# A minibinder against a bacterial 3-hydroxylacyl-ACP dehydratase

Target, the dehydratase: MQLNQKEIEALIPHSGAMSLLNEVLKWDEDHIICLANSHRSKHNPLRYENTLSSVCGVEYAAQAMAVHGALSKGDPDEEPRPGYLASIKNLDLLVSSLDDIESDLMIEAELLMRDKEFLVYQFRVLSEDLNLLSGRAIISIKGSSIN

Starting binder, 83 residues: MTREEKIREMAKKRYEQLKEAMPDASDKEKAEILAWGLLPPVIRMSKEELDLLEEITKELVKDDPEALEEVEEIFEQFRRIRQ

In silico complex, binder last:
């Protein structure tokens, strides 16, 4: 269950340089693992004064969770609902910048809870064996589908 | 446009889009989502711009004390994250 960047861009509202993920390595109903190399791009839209702050990893995680939500439709008769980041708890920034990270980023997200109004994910961003940041995201799915 | 005008237009546009997308969400919930959705641009803001963005965001939700409190709490988190 792998997806390339073209397939990812079809599932989320970002494209071009703002589409940060390169690949979905695997996913199932509760998990997704993605790879990204855009942290090395000088055209990364989150870059500021030539620096990609580690907190930018939250946007990487948000895109991974959005892809997982699009892939993990439960009831095929139910209309898809957009998810909006409503809260982050326990945000732990273990590095200050992603610029020193030469290897690909690995983005892992685990769905901890789903109900009619919210999703709760635990997320981590890593490179090789180095943990870069982690947190718990609360995603509101109360919205309607809007064109 | 001035930098201040760009920041104000961005926040207002996002709030209007959010109100249309989530008409049944409470004002507190909309404020939470608006503020957290601002994290990517916040990364690129000075202290003065962040103060301005908070002021603008609070103006957008000023009629709901719970929403105001939530905006203040989230912007305090933004300031801690940037240290």
């Amino acid at each position: 269950m792998q997806l390339n960047q073209k397939e990812i861009e079809a599932l989320i509202p970002h494209s071009g340089a703002m589409s940060l993920l390169n690949e979905v390595l695997k996913w199932d109903e509760d998990h997704i693992i993605c790879l990204a190399n855009s942290h090395r791009s000088k055209h990364n839209p989150l870059r500021y004064e030539n620096t990609l702050s580690s907190v930018c990893g939250v946007e990487y995680a948000a895109q991974a969770m959005a892809v997982h939500g699009a892939l993990s439709k439960g009831d095929p008769d139910e209309e898809p609902r957009p998810g909006y980041l409503a809260s982050i708890k326990n945000l732990d920034l273990l590095v200050s910048s992603l610029d020193d990270i030469e290897s690909d980023l690995m983005i892992e997200a685990e769905l901890l809870m789903r109900d009619k109004e919210f999703l709760v994910y635990q997320f981590r961003v890593l490179s090789e064996d180095l943990n870069l940041l982690s947190g718990r995201a609360i995603i509101s799915i109360k919205g309607s589908s809007i064109n | 446009m001035t930098r201040e005008e760009k920041i104000r237009e961005m926040a207002k546009k996002r709030y209007e889009q959010l109100k249309e997308a989530m008409p049944d969400a409470s004002d507190k919930e909309k404020a939470e989502i608006l503020a957290w959705g601002l994290l990517p641009p916040v990364i690129r803001m000075s202290k003065e711009e962040l103060d301005l963005l908070e002021e603008i965001t609070k103006e957008l939700v000023k009629d709901d004390p719970e929403a105001l409190e939530e905006v203040e709490e989230i912007f305090e988190q933004f300031r801690r994250i940037r240290q």

The site spans a target strand (Y84 to I88), a neighbouring helix bearing V55, C56 and V58, a loop around Y48, and the C-terminal tail from K142 onward. The binder lays helix 2 across the strand and helix, meets the tail with helix 1 and the following loop, and brings helix 4 up to V55 and L91.

Nothing here is measured: the structures are computed, and each change in binding is a prediction from the modelled interface.

## The edge of helix 4

If the binder is given R82K, it is predicted to bind the target better. Neither the arginine nor the lysine holds a steady contact with the target, and the positive charge is conserved. Elsewhere, binder R44 gains a contact with target L46, but the contacts do not explain how a change in helix 4 brings that about. R82K is carried forward, and this variant becomes the current lead.

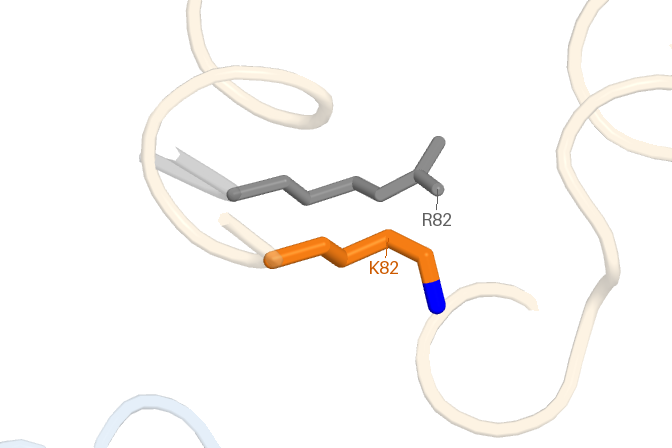
R82K, with no target residue near enough to draw; in the close-ups the old side chain is gray, the new one orange and target residues blue. Dashes in these pictures mark polar contacts in a single prediction; only those that persist from model to model count as bonds in the text.

## The loop and helix 2

Introduced into the current lead, M22F produces a large predicted loss in binding. The binder's methionine, in the loop after helix 1, rests against target Y84 and G143; with phenylalanine, the complex can no longer be modelled with confidence. Methionine can bend to fit between a tyrosine and the tail's backbone, where a rigid ring probably cannot. M22 stays.

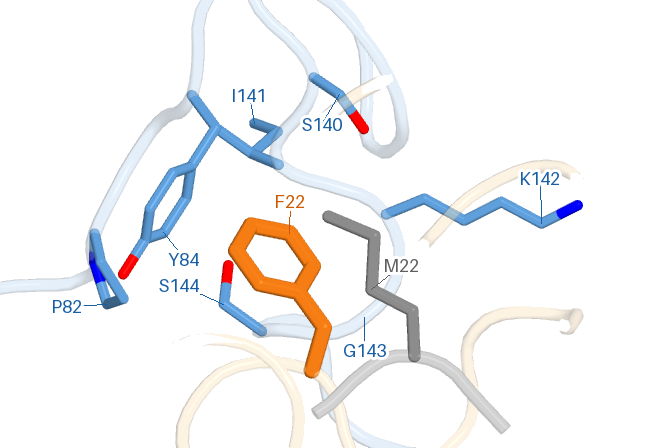
M22F beside target Y84 and the stretch from S140 to S144.

Taken alone, the A25R variant is expected to bind far less tightly than the current lead. This loop alanine only grazes target K142, and the arginine variant finds no reliable placement on the target. A long cationic side chain beside a lysine could bring both crowding and electrostatic repulsion, and the substitution is left behind.

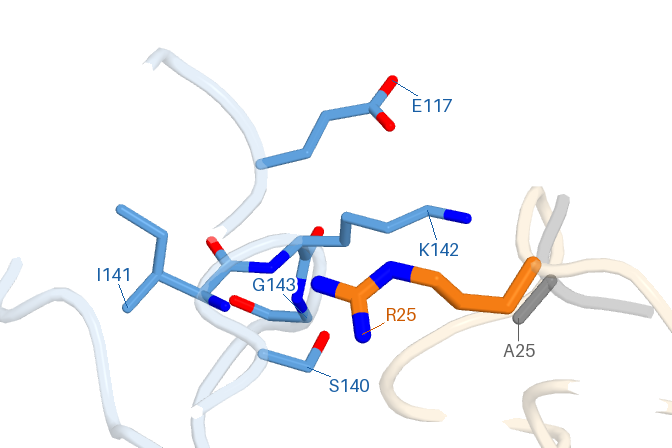
A25R, laid onto the earlier design's pose, near target E117 and K142.

Under E29D, predicted binding is much worse. Binder E29, in helix 2, forms a salt bridge with target K142, and with aspartate the binding mode becomes uncertain. The charge is unchanged, so I suspect reach: the carboxylate sits one methylene closer to the backbone. Aspartate is also a poorer helix former, and we keep the glutamate.

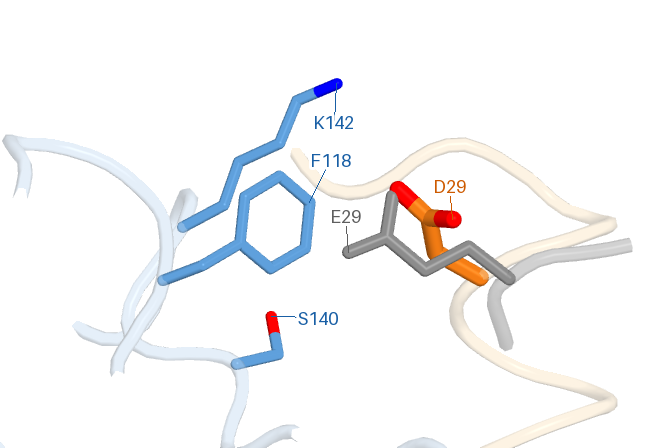
E29D with target F118, S140 and K142.

The I43Y variant is one to drop, as it is expected to bind far worse. Binder I43, further along helix 2, nestles against target L46, V55 and C56, while the tyrosine variant has no dependable docked structure. That largely nonpolar patch suits a compact aliphatic group, and a long ring ending in a hydroxyl is probably too much for it.

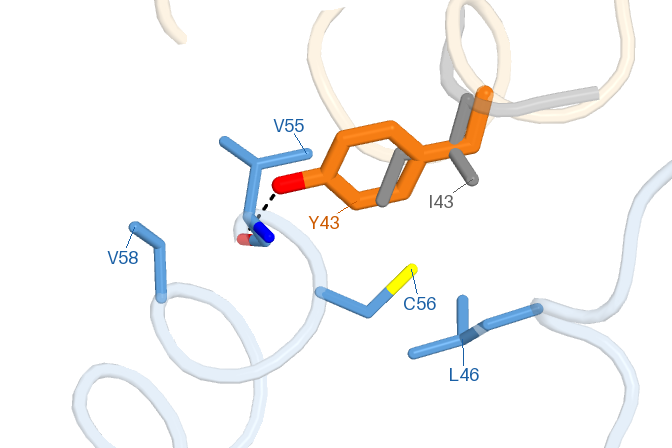
I43Y among target L46, V55, C56 and V58.

If the binder is given E32D, it is predicted to bind worse, and the lead stays as it is. Both acids merely brush target L85 and A86 from helix 2, so the contacts offer no explanation. The cost may lie within the binder, since aspartate supports a helix less well.

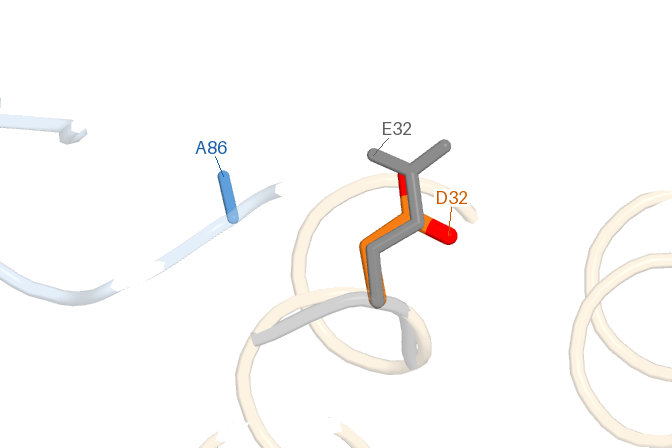
E32D next to target A86.

## The target's tail and strand

Introduced into the current lead, A21G produces a steep loss in predicted binding. At the end of helix 1, binder A21 makes a main-chain hydrogen bond with the backbone of target S144 and leans on I146. Glycine could make the same bond, yet the variant cannot be placed with any assurance. Losing the methyl group and loosening the backbone probably both count, and the alanine is retained.

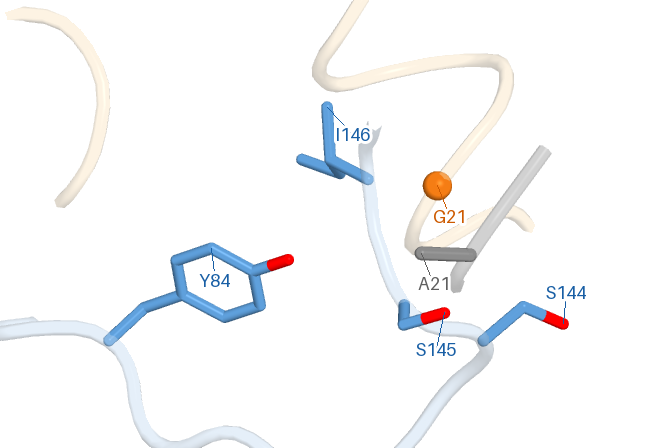
A21G with target Y84, S144, S145 and I146.

Taken alone, the W36M variant is predicted to bind much more weakly than the lead, and it is set aside. From helix 2, the binder's tryptophan covers the target strand from L85 through I88; with methionine there is no trustworthy model of the complex. Both residues are hydrophobic, which suggests that the strand needs the broad, flat face of the indole.

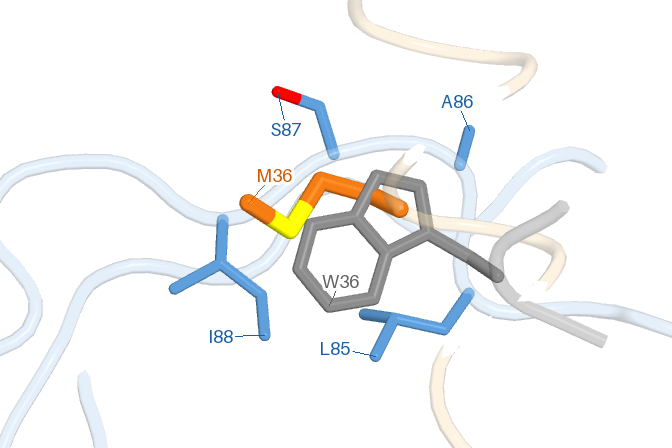
W36M over target L85, A86, S87 and I88.

Under Q17V, binding is predicted to be worse. Binder Q17 reaches from helix 1 to lie against target I146, and valine has no lasting target contact. Although more hydrophobic, it is apparently too short to reach, and its β-branch is less comfortable in a helix. The glutamine remains.

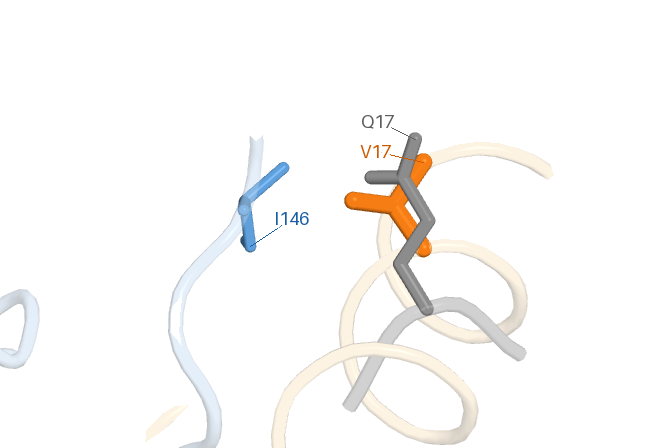
Q17V opposite target I146.

The I33A variant goes too, with far worse binding expected. Binder I33 sits about a turn from W36 and fills the space against target Y84 and A86. The alanine variant has no well-defined position on the target, plausibly because trimming the side chain to a methyl leaves a gap over the strand.

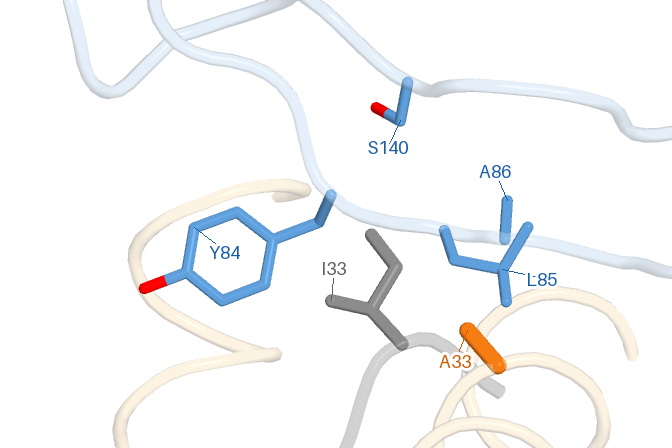
I33A facing target Y84, L85, A86 and S140.

If the binder is given L18I, it is expected to bind less well. The helix 1 leucine touches target Y84, whereas isoleucine keeps no consistent contact. Binder A21 now meets Y84 and M22 meets target S140, evidently without making up the difference. The two side chains are isomers, so shape is the likely cause, with the branch moving closer to the backbone. The lead keeps leucine and still differs from the start only by R82K.

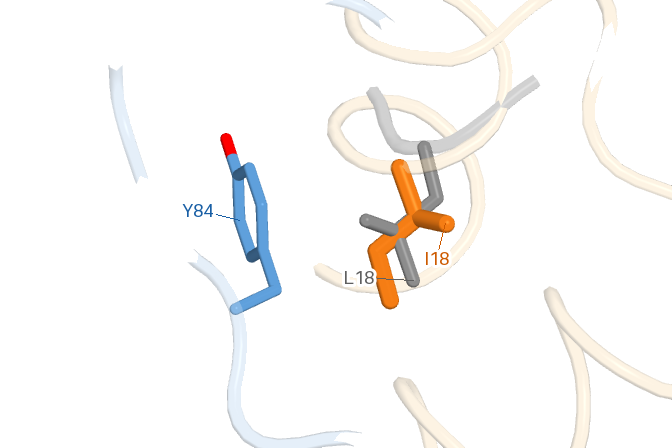
L18I beside target Y84.

## The patch at V55 and L91

Introduced into the current lead, I81M produces a predicted gain in binding. Both side chains reach from binder helix 4 to target V55 and L91, so the partners are unchanged. My reading is that the longer, unbranched methionine settles more easily against these aliphatic residues and also suits the helix. I81M joins R82K in the lead.

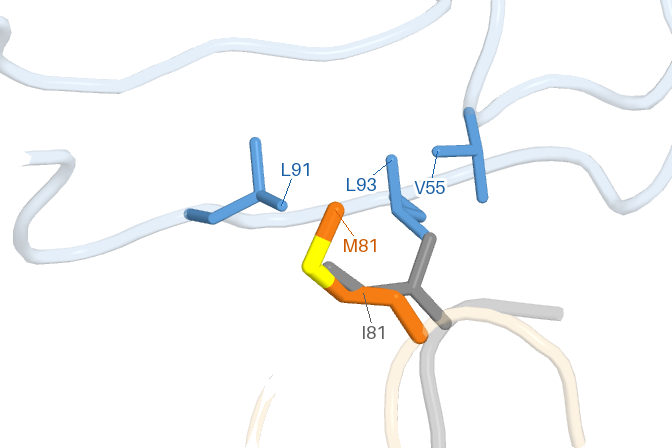
I81M with target V55, L91 and L93.

## Around helices 1 and 3

Taken alone on this updated background, M22F is predicted to bind far less tightly than the current lead. This time there is a pose to inspect. Methionine contacts target Y84, K142 and G143; phenylalanine keeps the first two, but trades G143 for S140 and I141. Binder A21 gains contacts with Y84 and K142 and a backbone hydrogen bond with G143.

Meanwhile, binder E29 loses its salt bridge with K142, and R44 loses target Y48. The ring seems to shift the tail against the binder, making new contacts at the expense of more useful ones. It is not adopted.

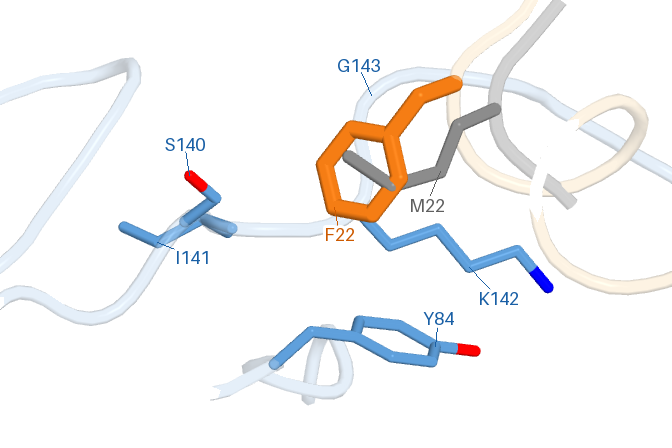
M22F against target Y84 and S140 to G143.

Under K47P, predicted binding is better. Neither lysine nor proline at this binder position steadily touches the target, so any explanation is indirect. The residue lies at the start of helix 3, where proline is often well tolerated, and it might stiffen the turn that follows I43 and R44. K47P is carried forward with R82K and I81M.

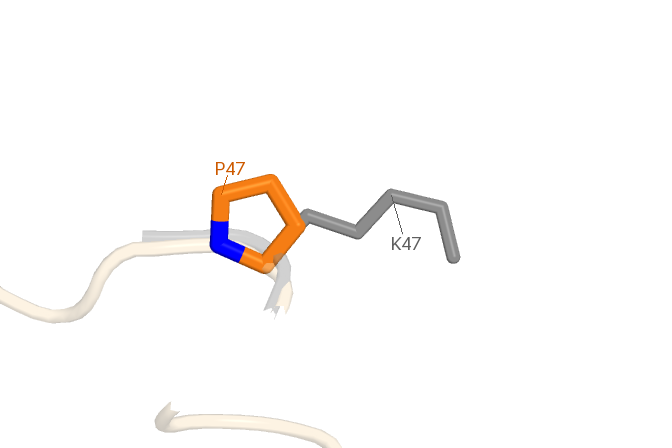
K47P, with no target residue close enough to be drawn.

The M22F variant of this new lead is a discard, predicted to bind far worse. Phenylalanine again keeps target Y84 and K142 while exchanging G143 for S140 and I141. Binder A21 picks up K142 and I33 picks up S140, but E29 loses both its salt bridge and its packing with K142. The same failure on three backgrounds points to a local misfit of the ring.

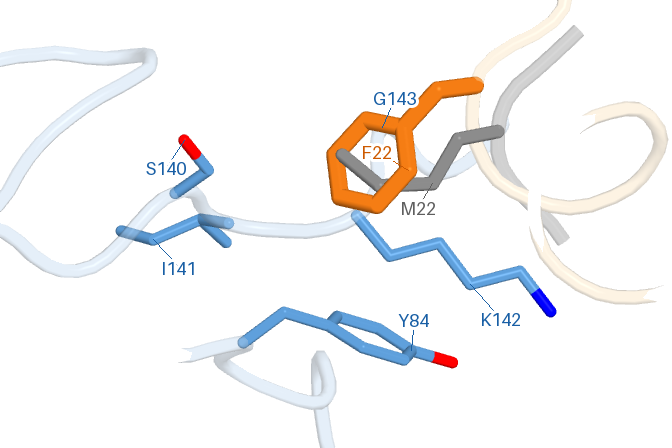
M22F in the P47 background, with target Y84, S140, I141, K142 and G143.

If the binder is given R14F, it is expected to bind the target better. The helix 1 arginine has no stable target contact, while phenylalanine lies against target I146. Binder Q17 and L18 also gain contact with I146, so a small cluster now gathers around that hydrophobic side chain, which plausibly accounts for the gain. Binder E29 gives up its packing against K142 but keeps the salt bridge. R14F is kept.

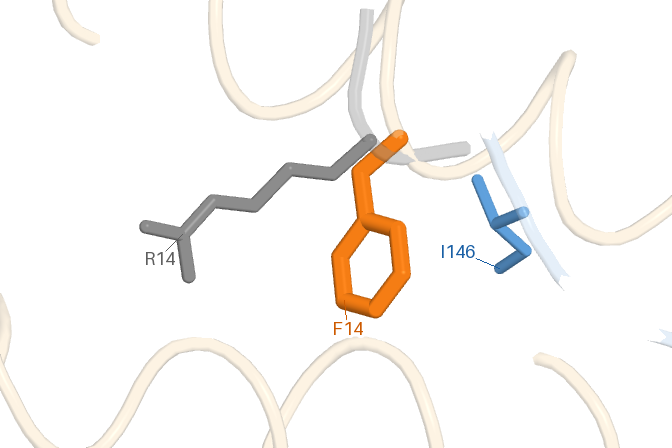
R14F beside target I146.

## The whole interface

The best design combines R14F, K47P, I81M and R82K. It is predicted to bind far better than the starting binder, and its interface is modelled with confidence.

Final binder: MTREEKIREMAKKFYEQLKEAMPDASDKEKAEILAWGLLPPVIRMSPEELDLLEEITKELVKDDPEALEEVEEIFEQFRRMKQ

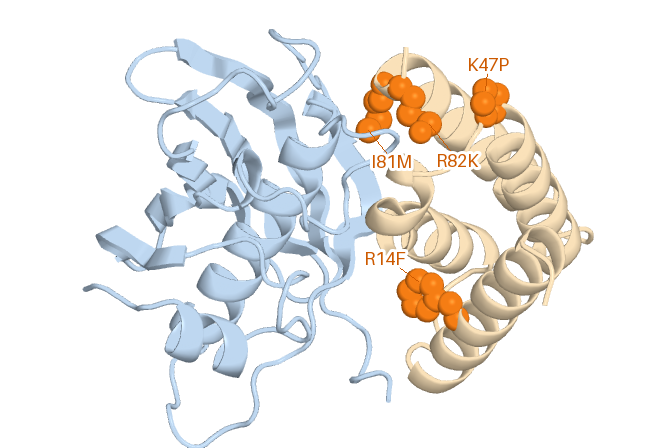
The final complex, with the target pale blue, the binder pale orange and the side chains that differ from the start as orange spheres.

## What this target wants

The predictions favor close hydrophobic cover of the target strand, with a broad aromatic at binder W36 and a substantial aliphatic at I33. Against target V55, they favor compact I43 and flexible M81. In the final model, binder L39 and P40 extend this surface, while R44 and Q77 hydrogen-bond to the backbones of target R47 and I88; none of these four was varied.

At the target's tail, the predictions favor binder F14, Q17, L18 and A21 around I146, with A21 also bonding to the backbone of S144. They prefer pliable M22 beside Y84, small A25, and the full length of E29 for the salt bridge to K142. Away from direct contact, P47 and K82 are favored for less certain reasons.

The things to avoid, on these predictions, are aromatic rings at binder positions 22 and 43, arginine at 25, smaller side chains at 21, 33 and 36, aspartate at 29 or 32, and β-branching at 17 or 18. Even a conservative substitution can be costly here, so judge each by its length and shape as well as its chemical class.